# Interface mutations in a minibinder against a CopG family regulator

The target is a CopG family transcriptional regulator from Cyanobacteriota.

Target sequence: MTITTVGRPRRNRLTDRVNYKLDRDIRGILSRIADRQGRTEGAQVEQTILFYEACQRLNHEGESITMDAINSKINQIWDELIANEESNRS

Starting binder sequence: SEFLKILDKLLTMVDDGKIKTKEDLMISALKLAAEANKKGAGFSKSLVRILVASVAYFDNAGEEFDLSDKEFDELYNEAAKKYPEEAKYIPQ

Here is the predicted structure of the unmutated complex.
Amino acid sequence: MTITTVGRPRRNRLTDRVNYKLDRDIRGILSRIADRQGRTEGAQVEQTILFYEACQRLNHEGESITMDAINSKINQIWDELIANEESNRS
Amino acid sequence: SEFLKILDKLLTMVDDGKIKTKEDLMISALKLAAEANKKGAGFSKSLVRILVASVAYFDNAGEEFDLSDKEFDELYNEAAKKYPEEAKYIPQ
Repeated sequence: MTITTVGRPRRNRLTDRVNYKLDRDIRGILSRIADRQGRTEGAQVEQTILFYEACQRLNHEGESITMDAINSKINQIWDELIANEESNRS
Repeated sequence: SEFLKILDKLLTMVDDGKIKTKEDLMISALKLAAEANKKGAGFSKSLVRILVASVAYFDNAGEEFDLSDKEFDELYNEAAKKYPEEAKYIPQ
């Protein structure tokens, strides 16, 4: 029995270019976090949404909110997104 | 919205060297969450746990602030004993 290893999200996924009007102070917070993490602001928006969802899931499951647990849950969220893409194409 | 403002403030305090230890982080998070709850923000102990985890996750040297469940409980209880007037504003 081969255990399937969950892979990282691929760079070739579809993206949207969007324009949002954001509160200047909220955007400032985003920019500072992105700089700390070495990401573009767009990449930081995605990571922050994934972080939020991962924390919500861990809390519902009664699990620890450590960095390793959060990253593992984010990988699970990506697996779901990739699986849904394949289902929608079928 | 108070969560993001507090997170930004905590991260800035780490950057500025005002928060150096896990104990410093817990005390600051407790006080800021209590202050926000006086204004109706609704922080629970569980939300404070997410707040401190967020500092660890989004700080560029965040491993220093990564807390196990045991560490969080111990530091939270110590901070709450030291600052009981603040802690009473944060439901369990």

All structures and outcomes here are computational predictions, and none has been confirmed by experiment.

## Binder helix 3

The first variant changes Y to I at position 57, in binder helix 3. The tyrosine hydrogen-bonds to target Q47 and N71 and rests against F51 and I70. Predicted affinity is far lower than for the starting design, which remains the current lead. The variant has no reliable binding pose, probably because isoleucine offers neither the ring that meets the hydrophobic residues nor the hydroxyl that reaches the two amides.

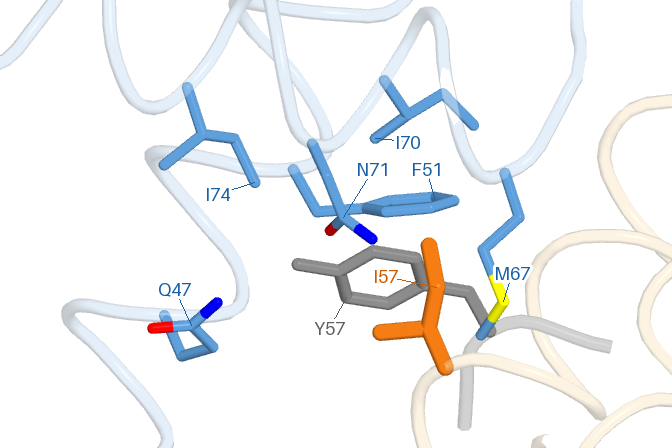
Y to I at binder position 57, with the old side chain in gray, the new one in orange and target residues, including Q47, F51, I70 and N71, in blue. In every panel, a dashed line is a polar contact in that particular model; the discussion ignores those that don't recur across predictions.

Two mutations in helix 3 come together: S to I at position 46 and I to L at position 50. Binder S46 only grazes target N59, as binder I50 does target I65. The modelled interface improves, and this variant becomes the current lead. Binder L50 lies against target C55, while I46 still makes only marginal contact with target N59. Better packing or the loss of a serine, a poor helix former, could contribute, but this variant cannot separate the two.

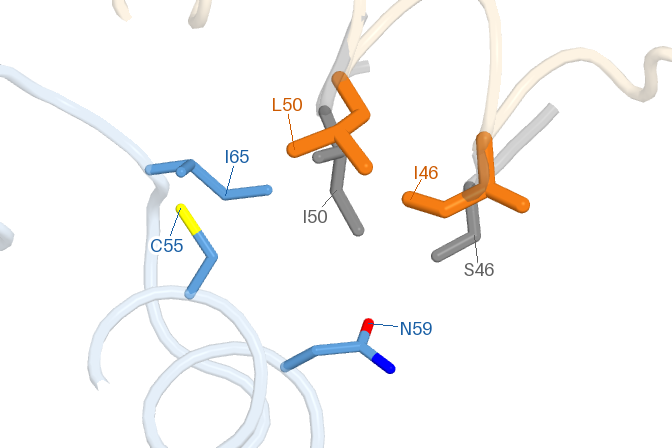
S to I at position 46 and I to L at position 50, beside target C55, N59 and I65.

Changing L back to I at position 50 replaces the leucine that contacts target C55. The variant scores about level with the current lead and is not kept. Binder I50 touches target C55 and I65. Binder L4 and I46 gain contacts with target I29 and N59 respectively, and binder R49 hydrogen-bonds to the backbone of target I65, which binder A53 no longer touches. Since either isomer serves at position 50, the preceding gain probably comes from I46.

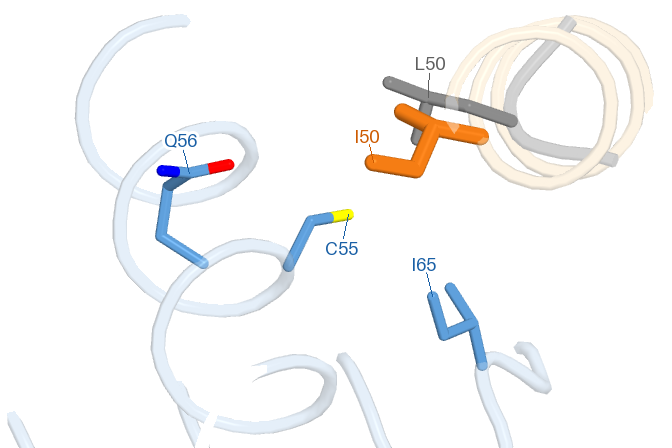
L to I at position 50, with target C55, Q56 and I65.

## Contacts around target I65, T66 and M67

The next variant combines T to K at position 12, in helix 1, with D to S at position 66, in the loop after helix 3. Binder T12 brushes target R36, while D66 sits against target T66 and M67 and hydrogen-bonds to the M67 backbone. The pair is expected to hurt greatly, and no dependable pose emerges. Serine may be too short for the backbone bond, and lysine may repel target R36, but neither effect is isolated.

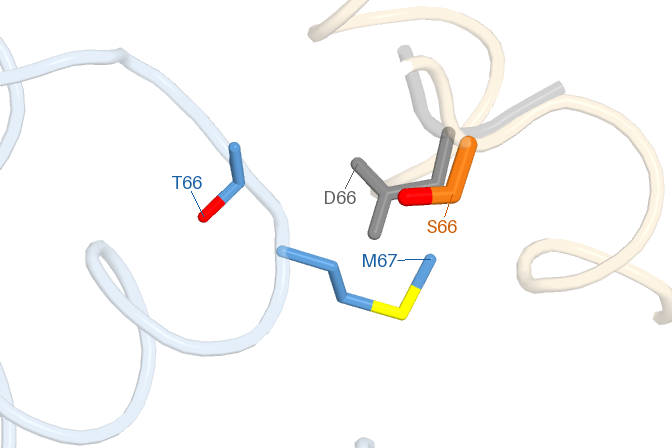
D to S at position 66, next to target T66 and M67.

Within the same loop, E to M at position 63 accompanies D to V at position 66. Both original residues touch target M67, and the aspartate also bonds to its backbone. This variant scores far below the current lead and cannot be placed on the target with confidence. Valine has no side-chain hydrogen-bond acceptor, which is a plausible cause, although the methionine may share the blame.

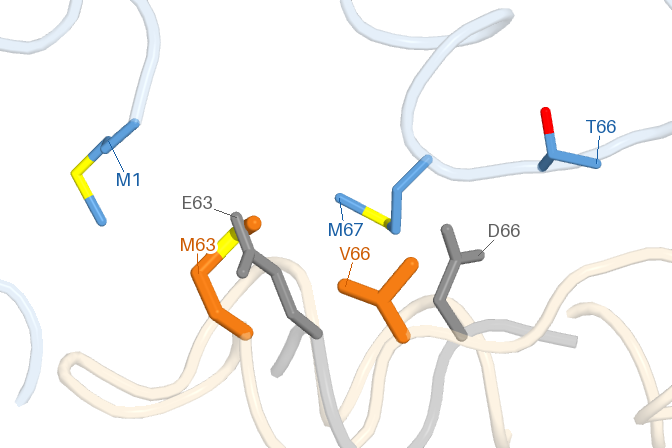
E to M at position 63 and D to V at position 66, with target M1, T66 and M67.

A single mutation, D to T at position 66, alters the residue facing target T66 and M67 without touching its neighbours. The modelled interface deteriorates sharply, leaving no well-defined pose. Polarity alone is evidently insufficient here. Threonine branches close to the main chain, and its hydroxyl probably cannot reach the target backbone as an aspartate oxygen does.

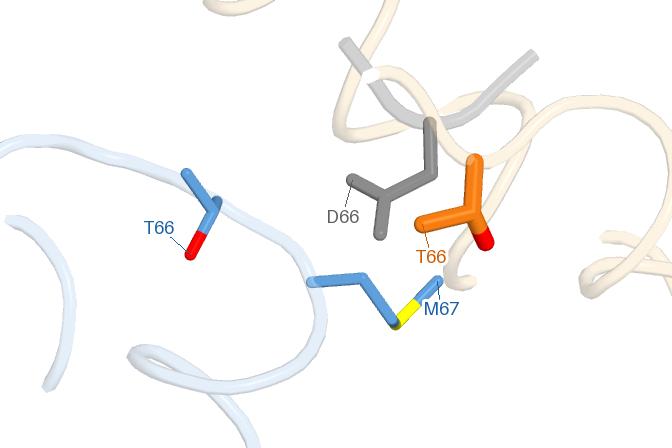
D to T at position 66, facing target T66 and M67.

Another variant pairs A to L at position 56, in helix 3, with E to Q at position 63. Binder A56 is at the edge of contact with target M67, and E63 rests against that methionine. Predicted affinity is much lower, and the binding geometry is uncertain. Leucine might crowd target M67, or the loop might depend on the glutamate's charge; the contacts do not settle which.

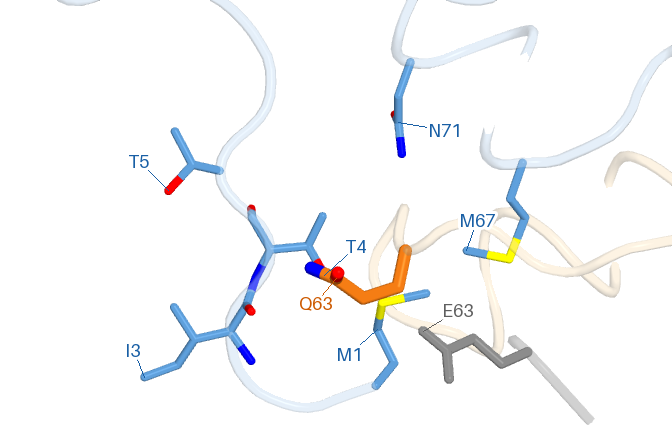
E to Q at position 63, overlaid on the earlier design's pose, with target residues including M1, M67 and N71.

In helix 3, R to S at position 49 replaces an arginine that lies along target I65. The variant scores far below the current lead and yields no trustworthy pose. Arginine has a long aliphatic stem that can cover a hydrophobic neighbour and a tip that can donate hydrogen bonds. Serine probably lacks the reach for either role.

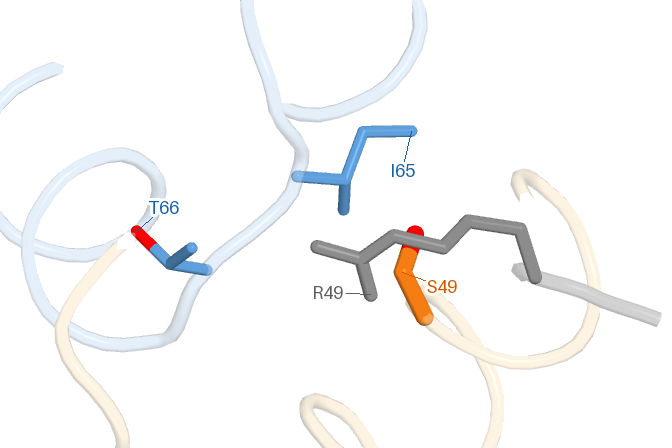
R to S at position 49, near target I65 and T66.

## The end of helix 3 and the adjoining loop

The mutation Y to I at position 57 recurs, now in the lead carrying I46 and L50. The tyrosine still bonds to target Q47 and N71 and contacts F51 and I70. Once more the change is expected to hurt severely, with no reliable placement of the binder. The mutations earlier in the helix apparently cannot compensate for losing this side chain.

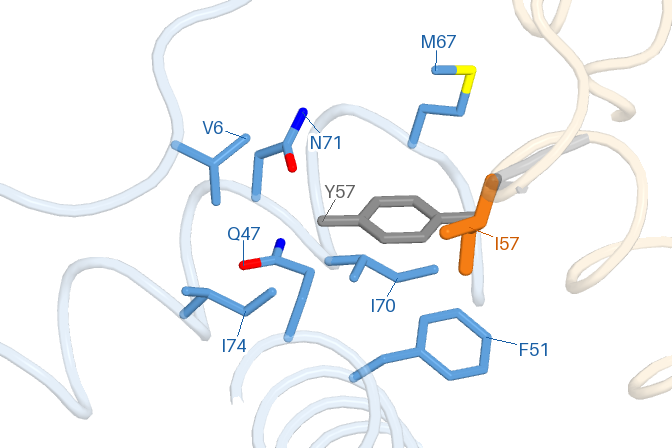
Y to I at position 57, superimposed on the earlier design's pose, among target residues including Q47, F51, I70 and N71.

Just beyond helix 3, N to W at position 60 is combined with A to E at position 61. Binder N60 lightly touches target M1, R36 and Q37, whereas A61 has no consistent partner. The modelled interface deteriorates greatly, and no clear pose remains. Such sparse original contacts do not explain the loss, though the added bulk or charge could distort the loop.

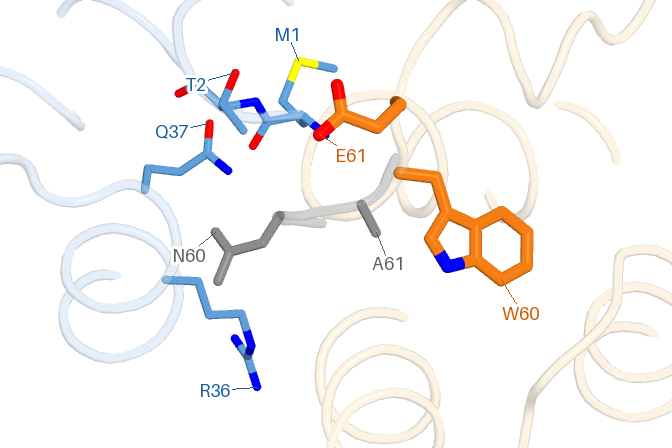
N to W at position 60 and A to E at position 61, laid onto the earlier design's pose beside target M1, T2, R36 and Q37.

The next variant carries L to F at position 11, in helix 1, and Y to A at position 57. Binder L11 leans on target R36, and Y57 engages target Q47, F51, I70 and N71. Predicted affinity is far lower, without a credible bound arrangement. Removing the tyrosine's ring and hydroxyl could suffice, given the isoleucine results, so the effect of F11 remains unknown.

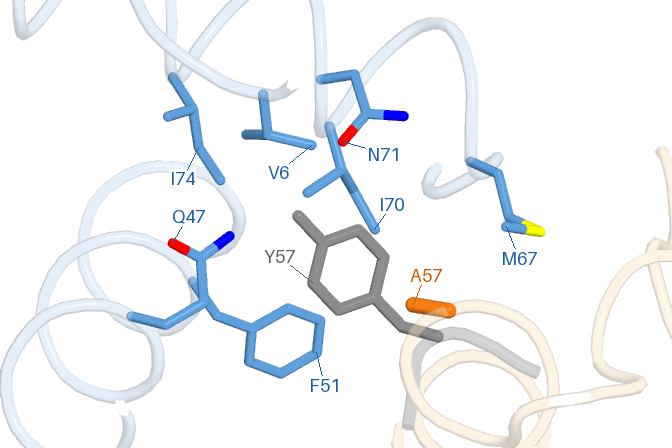
Y to A at position 57, shown on the earlier design's pose with target residues including Q47, F51, I70 and N71.

## Helix 4 and the middle of helix 3

In helix 4, D to N at position 69 changes a residue that touches and hydrogen-bonds to target S64. The variant scores above the current lead and replaces it. Binder N69 stays against target S64, bonds to it through its own backbone, and adds a hydrogen bond to the backbone of target E63. Elsewhere, binder L11 meets target I33, binder I46 meets target N59, and binder R49 bonds to the target I65 backbone. A neutral amide can donate a hydrogen bond and may suit the neighbourhood of acidic target E63 better than a carboxylate.

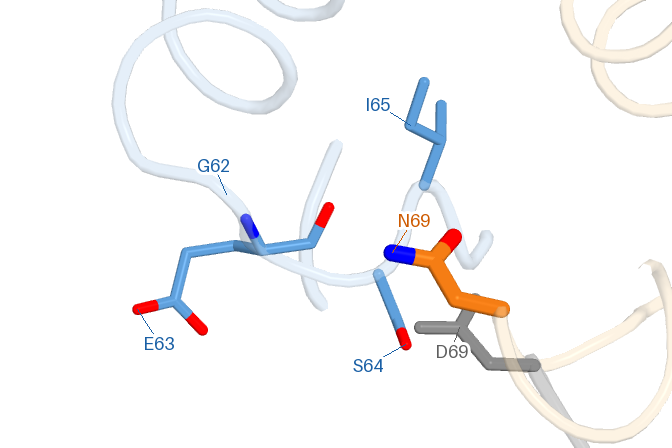
D to N at position 69, alongside target G62, E63, S64 and I65.

With binder N69 in place, L to I at position 50 is tried again. Here the leucine contacts target F51 and C55. Predicted affinity is higher, and the mutation is carried forward. Isoleucine keeps both contacts and adds target Y52. Binder L4 gains target I29 and binder N69 bonds to the target I65 backbone, while binder L11 and A53 lose target I33 and I65 respectively. Because the same swap is neutral in the earlier background, its benefit seems to depend on how the surrounding interface settles.

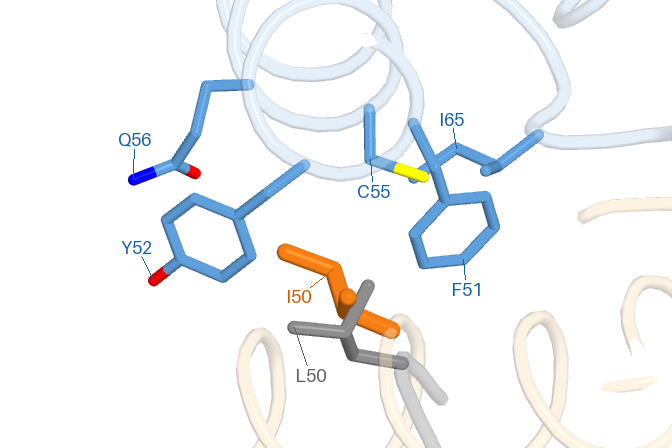
L to I at position 50, with target F51, Y52, C55, Q56 and I65.

The following variant joins S to G at position 54, in helix 3, with S to N at position 68, in the loop before helix 4. Binder S54 sits against target F51, and S68 skims target S64 and T66. The modelled interface improves, so both mutations enter the current lead. G54 has little contact with target F51, and N68 remains peripheral. However, binder A53 now reaches target F51 and binder D8 forms a salt bridge with target R36, while binder N69 loses its bond to target I65. Glycine may let the helix settle closer, but neither mutation can be credited alone.

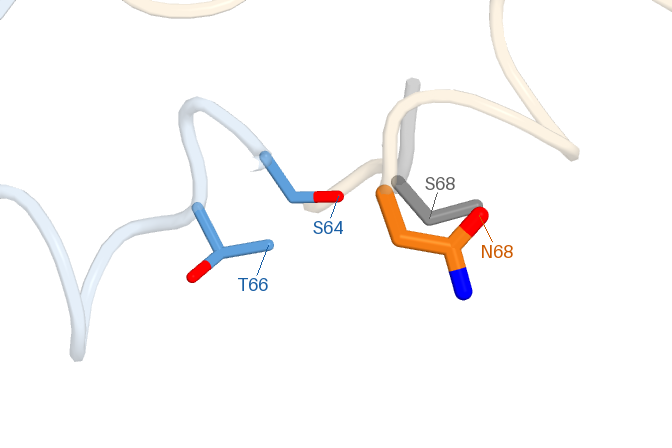
S to N at position 68, near target S64 and T66.

## The binder loop facing target M67

The mutation D to K at position 66 reverses the charge of the residue that contacts target T66 and bonds to the M67 backbone. It is expected to hurt substantially. Lysine still touches target M67 but loses both the hydrogen bond and the T66 contact. Binder A56 and Y57 lose packing against target M67 and N71 respectively, although binder F3 gains target Y52. The likely difficulty is that an ammonium group cannot accept a hydrogen bond from a backbone NH.

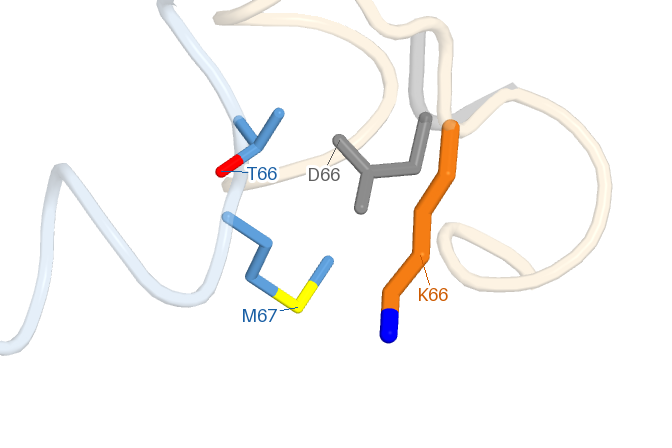
D to K at position 66, beside target T66 and M67.

At the same site, D to N at position 66 puts an amide in place of the carboxylate that engages target T66 and M67. Predicted affinity is essentially unchanged, and the current lead retains aspartate. Asparagine preserves the packing and backbone bond with target M67. Binder F3 gains target Y52, while binder D8 loses its salt bridge to target R36. This suggests that a correctly placed acceptor oxygen matters more at position 66 than negative charge.

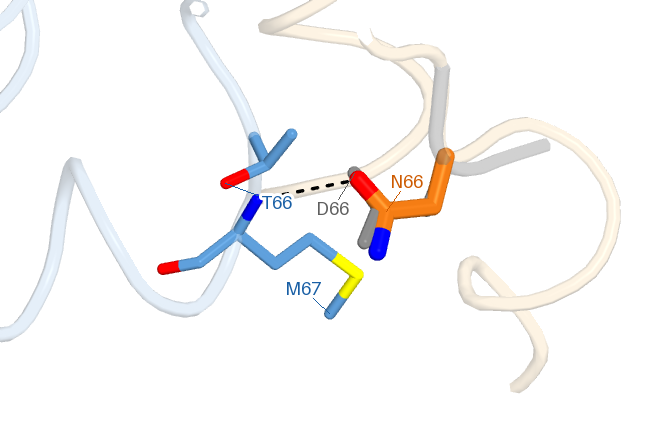
D to N at position 66, with target T66 and M67.

Next, L to Y at position 11 comes with D to L at position 66. Binder L11 contacts target I33 and R36, and D66 holds the target M67 backbone. The variant scores far below the current lead, with no convincing pose. Leucine resembles aspartate in shape but lacks its oxygens, consistent with a need for an acceptor. The tyrosine's contribution cannot be separated.

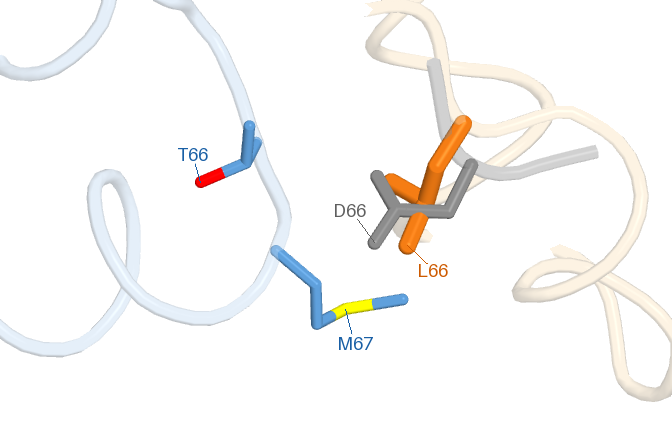
D to L at position 66, opposite target T66 and M67.

## Helix 3 along target T48 to N59

Along helix 3, I to Q at position 46 is paired with G to Y at position 54. Binder I46 rests on target N59, and G54 only just reaches target F51. The modelled interface deteriorates markedly. Both new residues nevertheless find partners: Q46 touches and hydrogen-bonds to target N59, and Y54 bonds to target T48 and contacts T48 and F51. Binder A53 gains target I65, but binder K5 loses target I26 and I29, and binder I50 loses target F51. The tyrosine may wedge the surfaces apart, though the glutamine could also contribute.

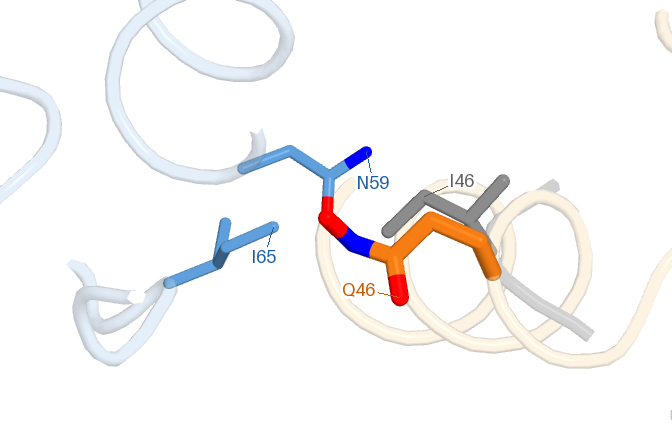
I to Q at position 46, near target N59 and I65.

Changing I to Y at position 50 enlarges a side chain that contacts target F51 and C55 in the current lead. The variant scores about the same, so isoleucine stays. Tyrosine spreads across target Y52, C55, Q56, N59 and I65 but gives up F51. Binder F3 also gains target Y52, and binder N69 bonds to the target I65 backbone. The site appears to have room for a ring, yet the broader contact brings no predicted benefit.

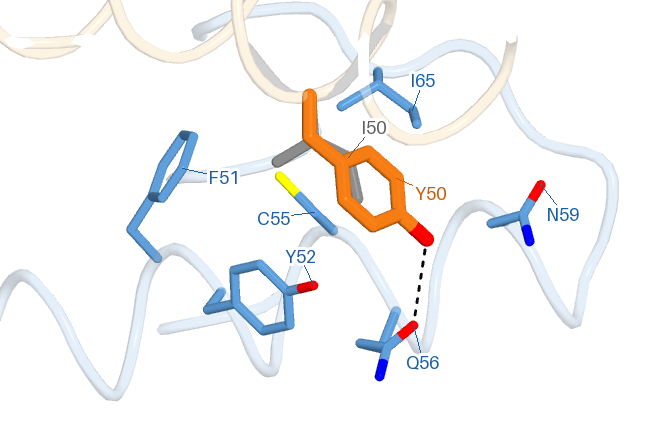
I to Y at position 50, among target F51, Y52, C55, Q56, N59 and I65.

## The interface as a whole

The best design overall carries S to I at position 46, S to G at position 54, S to N at position 68 and D to N at position 69, with position 50 back at its original isoleucine. Its predicted affinity is far higher than that of the start, and its interface is modelled with confidence.

Final binder sequence: SEFLKILDKLLTMVDDGKIKTKEDLMISALKLAAEANKKGAGFSKILVRILVAGVAYFDNAGEEFDLNNKEFDELYNEAAKKYPEEAKYIPQ

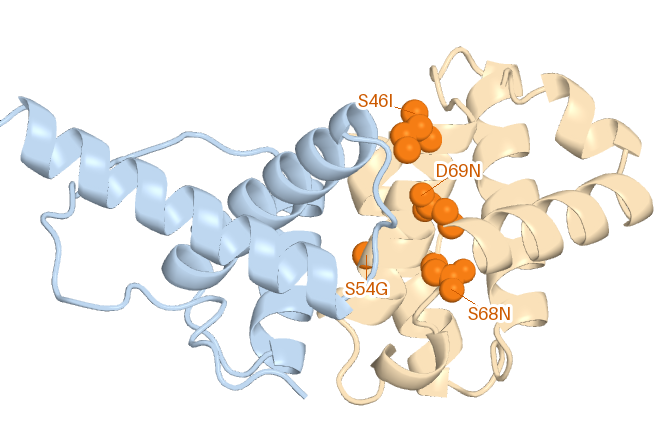
The whole final complex, with the target in pale blue, the binder in pale orange and the side chains that differ from the start as orange spheres.

The predictions favor a binder anchored by Y57, R49 and D66, the positions where single mutations cause large losses. Tyrosine at 57 combines packing against target F51 and I70 with hydrogen bonds to Q47 and N71. Arginine at 49 covers target I65 and bonds to its backbone. Position 66 needs an acceptor for the target M67 backbone, which aspartate or asparagine supplies.

Around these anchors, the predictions favor asparagine over aspartate at 69, beside target E63 and S64, and probably isoleucine at 46. Position 50 accepts isoleucine, leucine or tyrosine against target C55, with isoleucine ahead of leucine once binder N69 is present. Glycine at 54 and asparagine at 68 are supported only as a pair. Binder F58 against target I33, Q37 and F51, and the salt bridges from binder D8 to target R32 and R36 and from binder D15 to target R36, extend the modelled interface but are untested by mutation.

The changes to avoid are those that remove the tyrosine at 57, shorten 49 to serine, or take the well-placed acceptor from 66. A bulky residue at 54 is also suspect, even when it makes new contacts of its own.